This site sets a mixed chemical problem. Part of it is nonpolar and asks for close, well-sized packing. Beside that lie positively charged lysines, an acidic residue, and stretches of exposed backbone that can take hydrogen bonds. A binder has to satisfy all of these at once, and a side chain that suits one patch may be wasted on its neighbor.

The target was a MoaD/ThiS family protein from Candidatus Bathyarchaeota archaeon, a member of a family of small proteins with a ubiquitin-like fold. The binder was a nanobody, a single antibody domain that reaches its target mainly through three loops, CDR1, CDR2 and CDR3. Both chains were numbered sequentially from their first residue.

Target sequence: MGVVRVHFKADYALAFGEKYELKIGGRATLREVFERLCQELGKKFKLGVYDPEKRQLMGVVVKIGLNSKKAVEDLDVLVDDDDDIVIFPMDLGG

Starting nanobody sequence: QVQLQESGGGLVQAGGSLRLSCAASGTIDDDDPYGWYRQAPGKEREFVATIRENGYRYYADSVKGRFTISRDNAKNTVYLQMNSLKPEDTAVYYCAVLEFLGSNRRSFYSYWGQGTQVTVSS

Folding the sequences together gives this model.
């Protein structure tokens, strides 16, 4: 039983806390992870991070891995147990 | 337009306690999360605690068990009770609120207080 760790950077920690653990039981697409987070974190996640009806990110940059320098553009990529997902507000720093 | 005013900072001995207050003025939505950040000299501003309208509270690991955040909606005030203070807690403490702006390019906007100094002597 493993978890994916979701990290909310900058002022998004006010809305969601710094870290949220999600049990996925192996692997899932990033989109499936975000749909689960919509259900668990509710309205502000849907409006501020991922809109499940539009199926798109809402003003954030997403990276997989704590040290990754590459923003994710394809939400159908796979995420495994013990991966870290890092979410930044797009206007970070200015 | 929201304005935030912190109070309750000061000098305290290690092991002591302080209670910070953050009074909010202007148009306030009870759904907006409030919280505290802190910044020590020469360090990046770091998250301390948040409280949401549904009562959910979250703490940074470094303060968990020692700090308690609470909210009085009738007074539009958020509190940070700080117990078992350590010299490492010395910082300027900032109150912040995250306002939802809608579905344009920026979904949230943060407002910040001016800060209140907390100094913990050993």
């Amino acid at each position: 039983m493993g978890v994916v760790r979701v990290h909310f950077k900058a002022d998004y920690a006010l809305a969601f806390g710094e870290k949220y653990e999600l049990k996925i039981g192996g692997r899932a697409t990033l989109r499936e992870v975000f749909e689960r987070l919509c259900q668990e974190l509710g309205k502000k996640f849907k409006l501020g991070v991922y809109d499940p009806e539009k199926r798109q990110l809402m003003g954030v940059v997403v990276k997989i891995g704590l040290n990754s320098k590459k923003a994710v553009e394809d939400l159908d990529v796979l995420v495994d147990d013990d991966d870290d997902i890092v979410i930044f507000p797009m206007d970070l720093g200015g | 337009q929201v304005q935030l005013q912190e109070s309750g900072g000061g000098l305290v001995q290690a092991g002591g306690s302080l209670r910070l207050s953050c009074a909010a003025s202007g148009t306030i939505d009870d759904d907006d999360p409030y919280g505290w950040y802190r910044q020590a000299p020469g360090k990046e501003r770091e998250f301390v605690a948040t409280i949401r309208e549904n009562g959910y509270r979250y703490y940074a690991d470094s303060v968990k068990g020692r700090f308690t955040i609470s909210r009085d909606n009738a007074k539009n005030t958020v509190y940070l009770q700080m117990n078992s203070l350590k010299p490492e807690d010395t910082a300027v403490y900032y109150c912040a609120v995250l306002e939802f702006l809608g579905s344009n390019r920026r979904s949230f906007y943060s407002y910040w207080g001016q800060g209140t100094q907390v100094t913990v002597s050993s």

The structures came from computation, and so did every verdict on stronger or weaker binding; no experiment has tested either.

In the starting model, the binder's Pro33, Tyr37, Thr50 and Leu98 gathered around target Leu14, on a helix. Binder Phe100 lay against target Leu47, and binder Phe108 against target Tyr12. Each mutant below was compared with the best design so far.

## Mutant 1: p.Ser110Ala

The first mutation, late in CDR3, left predicted affinity essentially unchanged, and the starting design was kept. Ser110 had made a hydrogen bond to target Asp11. Alanine has no hydroxyl, so that bond was gone, though Ala110 still packed against Asp11. The hydrogen bond probably contributed little to the predicted binding.

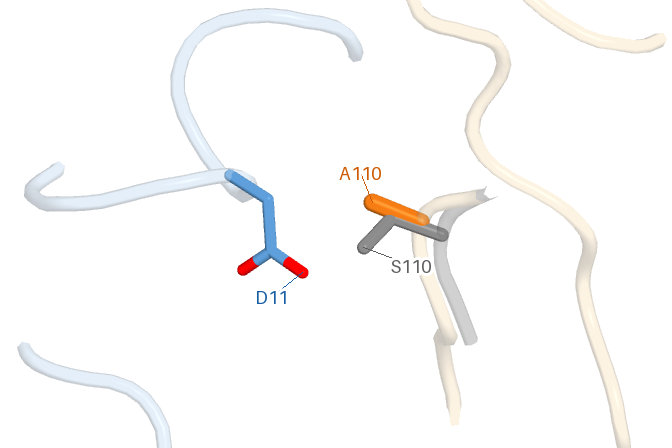
Close-up of p.Ser110Ala, with the old side chain in gray, the new one in orange and target Asp11 in blue. Only one of the repeated predictions is pictured each time, with dashes for its possible hydrogen bonds; the text goes by what most predictions agree on, which may be fewer bonds.

## Mutant 2: p.Leu98Tyr

At the start of CDR3, this mutant ranked far lower than the starting design, which stayed in place. Leu98 had packed on target Asp11 and Leu14. With tyrosine there, the model gave no pose that could be trusted, so the new contacts can't be read. A plausible reason is size: tyrosine is bulkier than leucine, and it also brings a polar hydroxyl to a largely nonpolar spot.

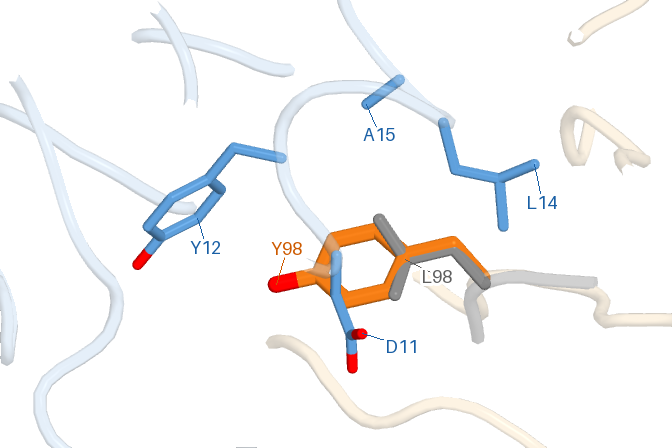
Close-up of p.Leu98Tyr, with target Asp11, Tyr12, Leu14 and Ala15.

## Mutant 3: p.Asn104Pro

This mutation, in the middle of CDR3, gave stronger predicted binding, and the mutant became the best design so far. Asn104 had held no steady contact with the target. Pro104 sat where the binder's backbone formed a hydrogen bond with the backbone of target Gly59, in a loop. Since the asparagine side chain had no steady partner, little was given up, and the new backbone contact may account for the gain.

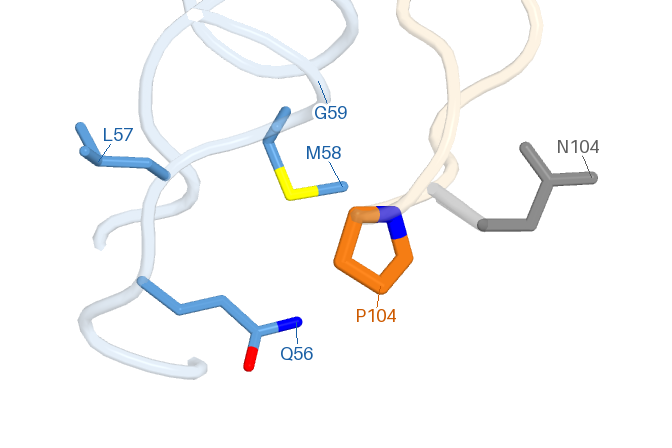
Close-up of p.Asn104Pro, the old binder laid onto the new pose, with target Gln56, Leu57, Met58 and Gly59.

## Mutant 4: p.Arg105Lys

One residue further along, swapping arginine for lysine made no real difference to the ranking, so the Pro104 design was carried forward. Arg105 had only grazed target Gly59 and Met90, and Lys105 did much the same, now also reaching the edge of target Leu92. Elsewhere, binder Phe100 gained packing on target Tyr12, while binder Arg52 lost its hydrogen bond to the backbone of target Ala15. The positive charge was kept and the contacts were slight in both cases, which fits the flat result.

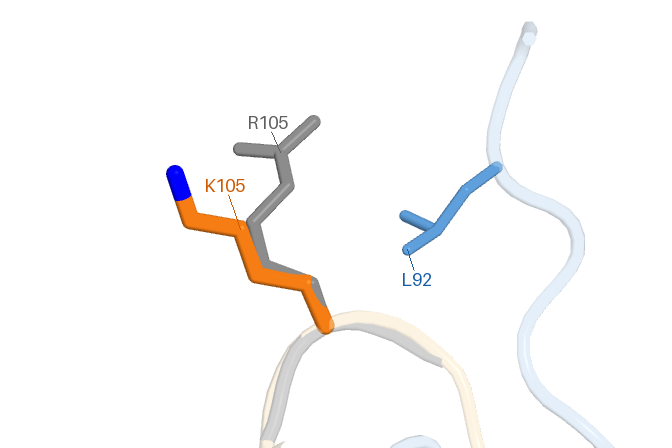
Close-up of p.Arg105Lys, with target Leu92.

## Mutant 5: p.Ser107Asp

Predicted affinity was lower with this CDR3 mutation, and the best design so far did not change. Ser107 had been busy: it packed on target Tyr12, Gly48 and Gly59, and made hydrogen bonds to Tyr12 and to the backbone of Gly48. Asp107 held no steady contact, and the whole pose shifted. Binder Asp31 and Asp32 lost their salt bridges with target Lys44, although Phe108 gained packing on Gly48 and Ser110 on Asp11. The larger, charged side chain was probably a poor replacement for a small neutral one.

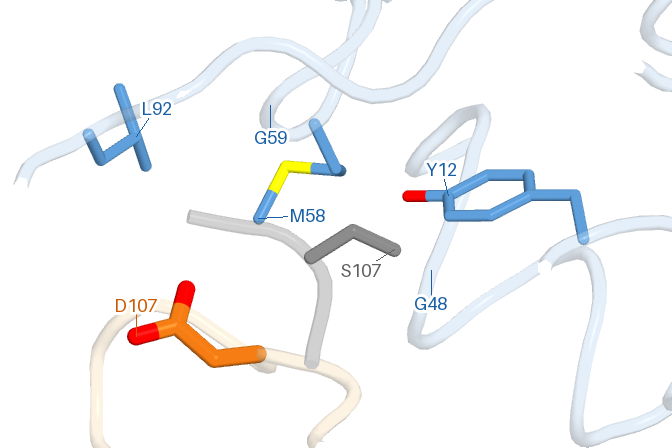
Close-up of p.Ser107Asp, with target Tyr12, Gly48, Met58, Gly59 and Leu92.

## Mutant 6: p.Gly35Ser

In CDR1, this small mutation sent the design far down the ranking, and it was not kept. Gly35 had made only marginal contact with target Leu14. Ser35 left the model without a dependable pose, so there are no new contacts to compare. Glycine has no side chain, and even serine's modest, polar one may have been too much next to a nonpolar leucine.

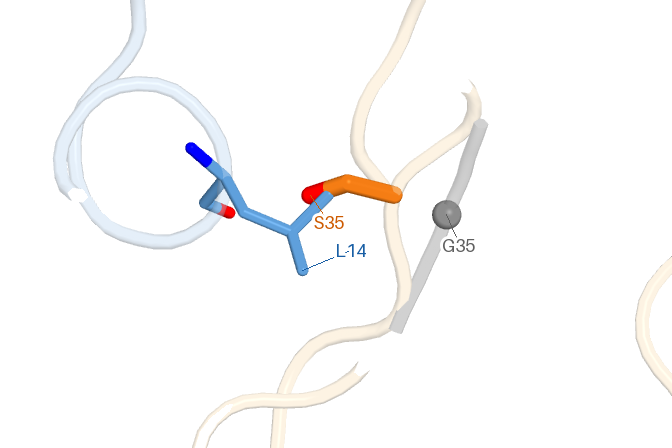
Close-up of p.Gly35Ser, the mutant laid onto the earlier design's pose, with target Leu14.

## Mutant 7: p.Arg52His

This CDR2 mutant came out level with the best design so far, which therefore stayed as it was. Arg52 had used its side chain to hydrogen-bond to the backbone of target Ala15, and His52 made the same bond. With the one listed contact preserved, an unchanged prediction is unsurprising.

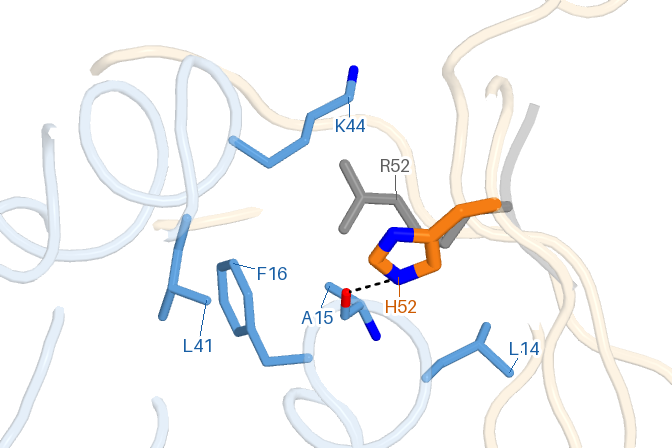
Close-up of p.Arg52His, with target Leu14, Ala15, Phe16, Leu41 and Lys44.

## Mutant 8: p.Leu98Trp

Back at position 98, tryptophan made predicted binding far weaker, and leucine was retained. This time there was a pose to inspect. Trp98 kept its packing on target Leu14 and added Tyr12, Ala15 and Lys44, but left Asp11. Meanwhile, binder Asp31 lost its packing and salt bridge with Lys44, and Phe100 lost its packing on Ala15. The bulk of tryptophan may have gained its own contacts at the expense of its neighbors', and excess size would fit the tyrosine result as well.

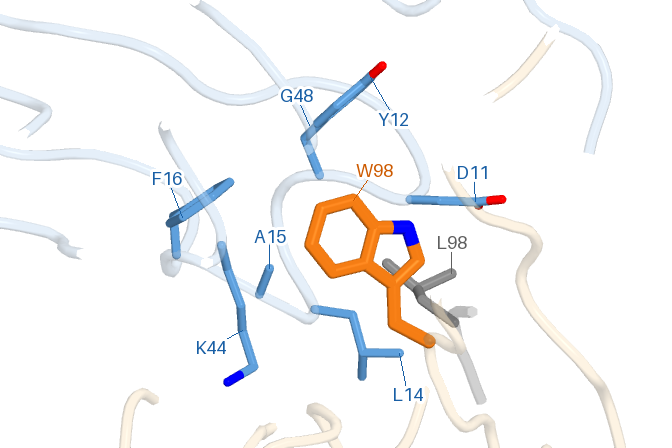
Close-up of p.Leu98Trp, with target Asp11, Tyr12, Leu14, Ala15, Phe16, Lys44 and Gly48.

## Mutant 9: p.Asp32Glu

Lengthening this CDR1 acid by one carbon lowered the predicted affinity, and the mutation was dropped. Asp32 had formed a salt bridge with target Lys44, and Glu32 formed one too. What disappeared was a hydrogen bond from the side chain of binder Tyr37 to the backbone of target Asp11. The charge was the same, so the extra length may have disturbed the surroundings, but the contacts don't settle it.

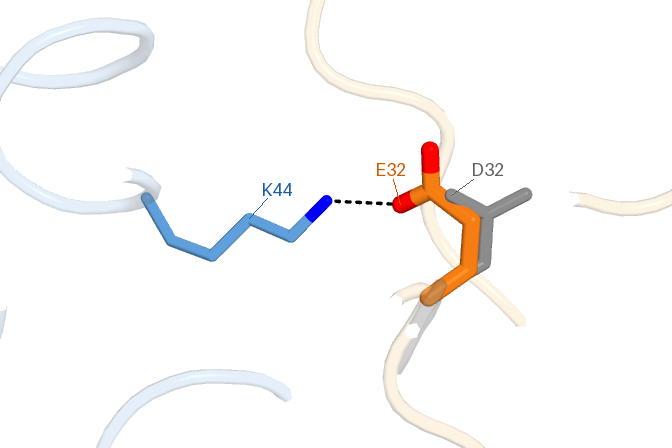
Close-up of p.Asp32Glu, with target Lys44.

## Mutant 10: p.Thr50Ile

This CDR2 mutant fell far below the best design so far, which was kept. Thr50 had both packed on target Leu14 and hydrogen-bonded to its backbone. Ile50 yielded no reliable pose. Isoleucine is nonpolar, as Leu14 is, but it has no hydroxyl, and losing the hydrogen bond is a reasonable explanation for the drop.

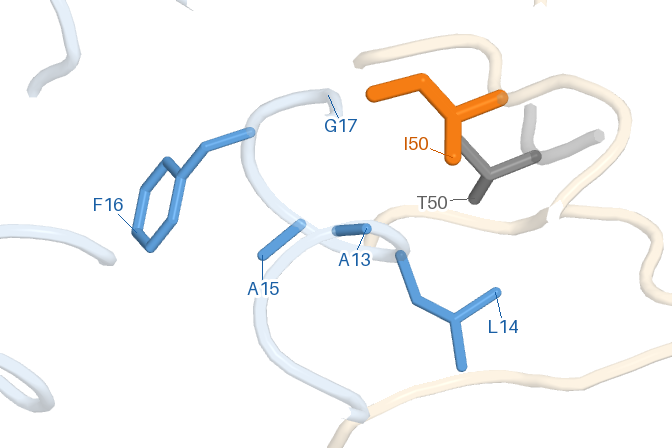
Close-up of p.Thr50Ile, with target Ala13, Leu14, Ala15, Phe16 and Gly17.

## Mutant 11: p.Asp32Asn

The second mutation at position 32 also ranked lower, and aspartate stayed. Asn32 is close to aspartate in size but carries no charge, so the salt bridge with target Lys44 was gone and only a glancing contact remained. The backbone of neighboring Asp31 picked up a hydrogen bond to Lys44, which evidently did not make up for it in the prediction. The likely cause was the missing negative charge opposite a lysine.

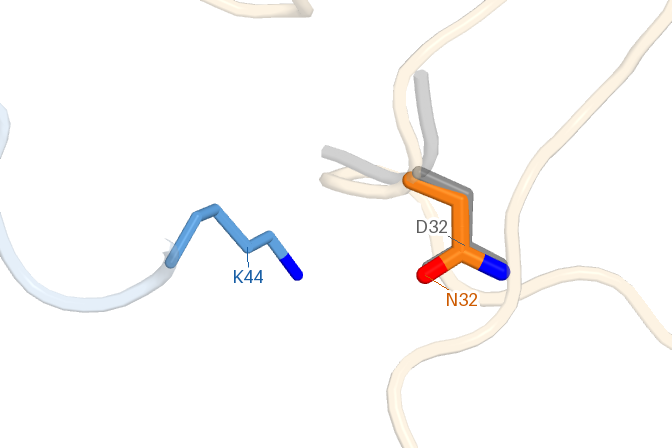
Close-up of p.Asp32Asn, with target Lys44.

## Mutant 12: p.Ser107Glu

With glutamate at position 107, predicted binding was again weaker, and serine was retained. Glu107 packed on target Leu47, but the hydrogen bonds and packing that Ser107 had made with Tyr12, Gly48 and Gly59 were lost. As with aspartate, the salt bridges from binder Asp31 and Asp32 to Lys44 went too. Leu98, Phe108 and Ser110 gained packing on Ala15, Gly48 and Asp11 respectively. A long acidic side chain resting on a nonpolar leucine was probably a poor trade.

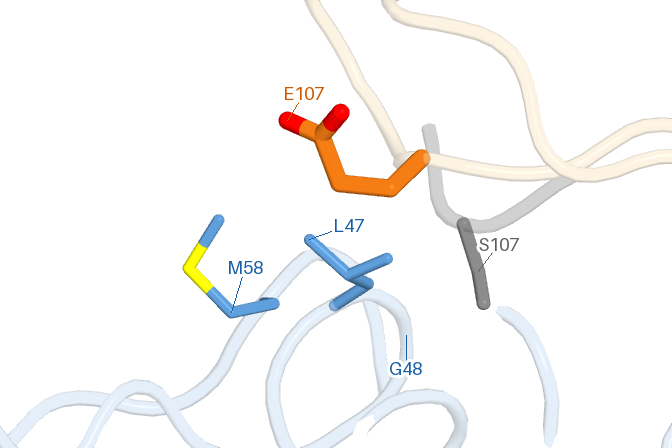
Close-up of p.Ser107Glu, the old binder laid onto the new pose, with target Leu47, Gly48 and Met58.

## Mutant 13: p.Phe108Trp

Exchanging one CDR3 aromatic for a larger one gave a lower rank, and the best design so far stood. Phe108 had packed on target Asp11, Tyr12 and Pro89. Trp108 left all three and packed on Lys44 and Gly48 instead. Binder Asp31 and Asp32 lost their salt bridges with Lys44, while Ser110 gained packing on Asp11. Tryptophan was probably too large for phenylalanine's place.

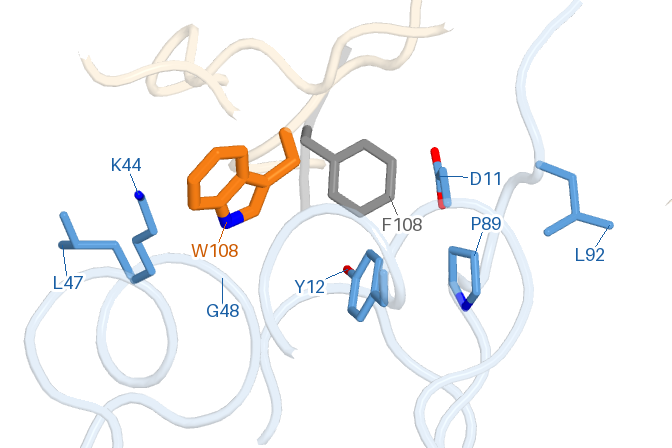
Close-up of p.Phe108Trp, with target Asp11, Tyr12, Lys44, Leu47, Gly48, Pro89 and Leu92.

## Mutant 14: p.Phe100Ile

This CDR3 mutation also reduced predicted affinity and was not carried forward. Phe100 had packed broadly, on target Ala15, Phe16, Lys44, Leu47 and Gly48. Ile100 kept Lys44 and Leu47 and gained Tyr12, but lost the rest. Binder Leu98 moved its packing from Leu14 to Tyr12, and the backbone bond between Pro104 and Gly59 broke, as did Arg52's bond to Ala15. Two contacts appeared: a salt bridge from binder Arg106 to target Asp91, and a hydrogen bond from Ser107 to the backbone of Gly59. Isoleucine is smaller and not aromatic, so it likely covered this nonpolar area less well.

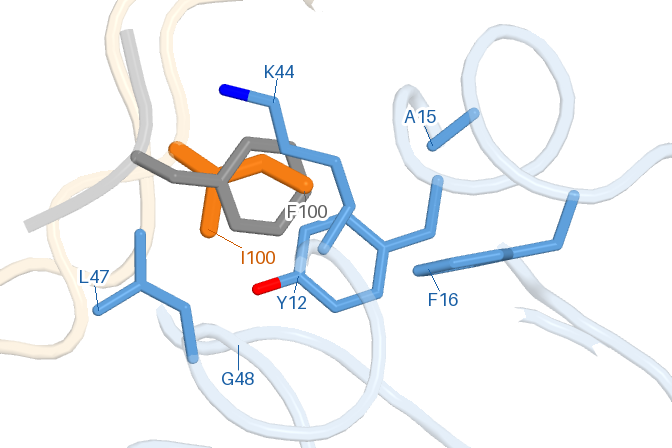
Close-up of p.Phe100Ile, with target Tyr12, Ala15, Phe16, Lys44, Leu47 and Gly48.

## Mutant 15: p.Arg52Ala

At position 52 in CDR2, alanine ranked far higher, and this mutant became the best design so far, now carrying both Pro104 and Ala52. Arg52's hydrogen bond to the backbone of target Ala15 was lost, and Ala52 packed directly on Ala15 instead. Next door, binder Glu53 gained packing on target Lys43 and side-chain hydrogen bonds to the backbones of Lys43 and Lys44. Binder Asp31 lost its packing and salt bridge with Lys44. A small nonpolar side chain probably suits the small nonpolar Ala15 better than a long charged one.

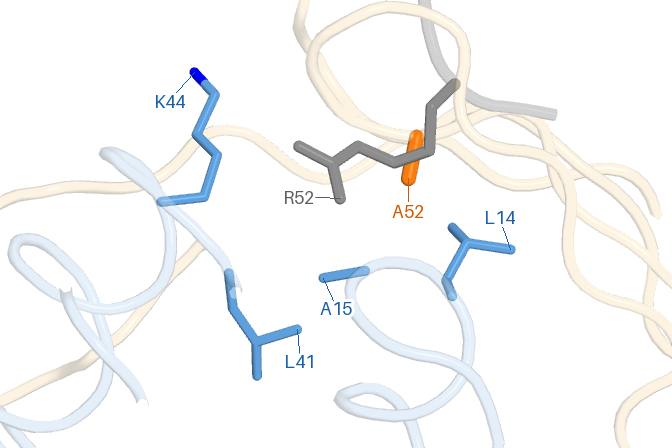
Close-up of p.Arg52Ala, with target Leu14, Ala15, Leu41 and Lys44.

## Mutant 16: p.Glu53Trp

Changing the neighboring glutamate to tryptophan made predicted binding far weaker, and Glu53 was kept. It had packed on target Gly42, Lys43 and Lys44, with hydrogen bonds to the backbones of both lysines. Trp53 packed on Leu41, Gly42 and Lys44 and bonded to the backbone of Leu41. Binder Asp31 gained salt bridges with both lysines, yet Ala52 lost its packing on Ala15, Phe100 its packing on Phe16, and Gly102 a backbone hydrogen bond with Leu47. Replacing an acid beside two lysines with a bulky neutral group likely cost more than it returned.

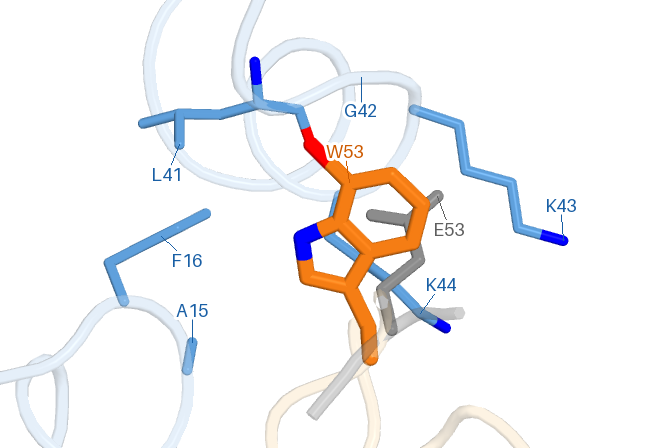
Close-up of p.Glu53Trp, with target Ala15, Phe16, Leu41, Gly42, Lys43 and Lys44.

## Mutant 17: p.Ser107Gly

Removing the side chain at position 107 put this mutant far down the ranking, and serine remained. Gly107 made a backbone hydrogen bond with target Met58, but Ser107's side-chain bonds to Tyr12 and to the backbone of Gly48 were gone. Tyr37 gained packing on Ala10 and Leu98 on Ala15, while Glu53 lost its contacts with Lys43 and Phe100 its packing on Phe16. The loss of serine's hydroxyl is the simplest explanation.

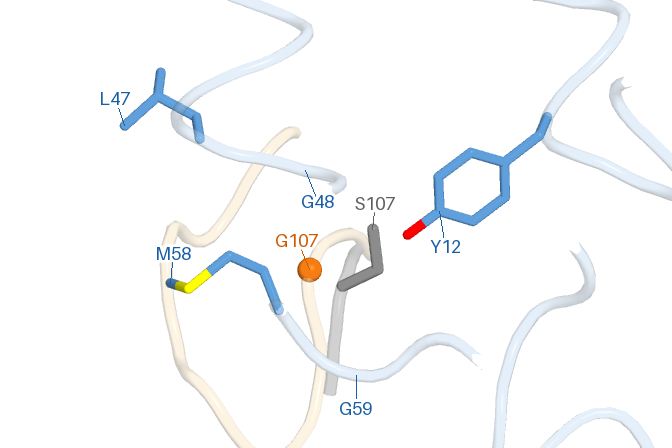
Close-up of p.Ser107Gly, with target Tyr12, Leu47, Gly48, Met58 and Gly59.

## Mutant 18: p.Ser103Gln

This CDR3 mutant had lower predicted affinity, and the mutation was not adopted. Ser103 had only skimmed target Leu47, Met58 and Gly59, and Gln103 did the same. The differences lay beside it: Gly102 lost its backbone hydrogen bond with Leu47, and Ser107 its packing on Tyr12. The longer side chain may have disturbed its neighbors, though its own contacts don't show how.

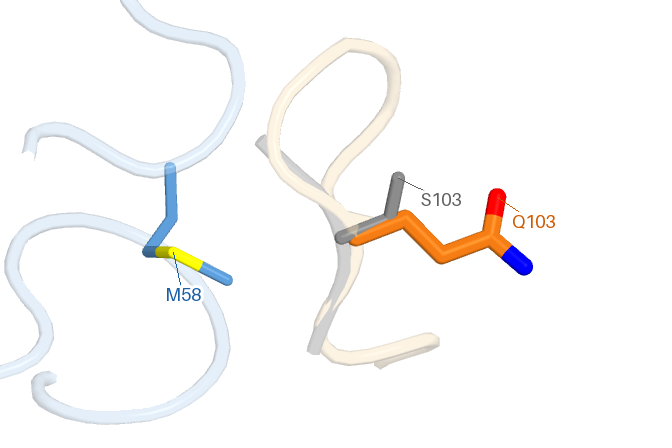
Close-up of p.Ser103Gln, with target Met58.

## What this target wants from a binder

The overall best was the design carrying p.Asn104Pro + p.Arg52Ala, which ranked far higher than the starting nanobody.

Final nanobody sequence: QVQLQESGGGLVQAGGSLRLSCAASGTIDDDDPYGWYRQAPGKEREFVATIAENGYRYYADSVKGRFTISRDNAKNTVYLQMNSLKPEDTAVYYCAVLEFLGSPRRSFYSYWGQGTQVTVSS

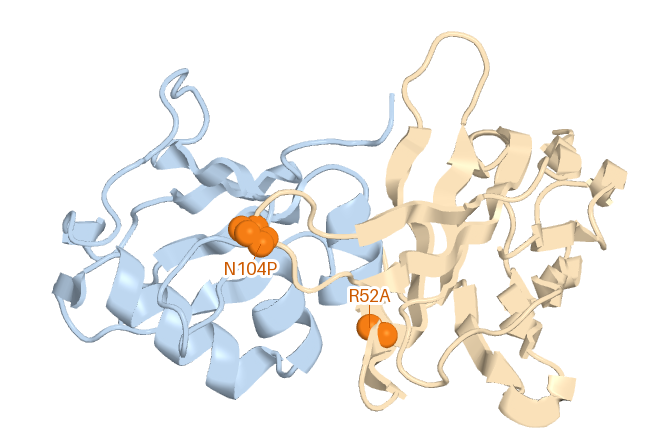
The whole final complex, with the target in pale blue, the binder in pale orange, and the side chains that differ from the start as orange spheres.

Around target Leu14 and Ala15, the predictions favored compact side chains: leucine at binder position 98, glycine at 35, and alanine at 52, where arginine and histidine both kept a hydrogen bond but ranked well below. Threonine at 50 was favored over isoleucine, probably because it can hydrogen-bond as well as pack.

Beside Lys43 and Lys44, they favored acids. Glutamate was preferred to tryptophan at 53, and aspartate at 32 to both its longer and its uncharged relatives, so charge alone was not enough there.

In CDR3, phenylalanine did better than isoleucine at 100 and better than tryptophan at 108. Serine at 107 outranked aspartate, glutamate and glycine, which points to a small side chain with a hydroxyl. Proline at 104 was favored over asparagine, perhaps through the backbone contact with Gly59. Positions 105 and 110 tolerated the one conservative mutation tried at each, while glutamine at 103 was disfavored for reasons that remain unclear.

What to avoid, on these predictions, is added bulk near Leu14, acidic groups at position 107, and the loss of negative charge opposite the lysines. A new contact was no guarantee of a better rank: several mutants gained some and still fell, often as neighboring residues lost theirs.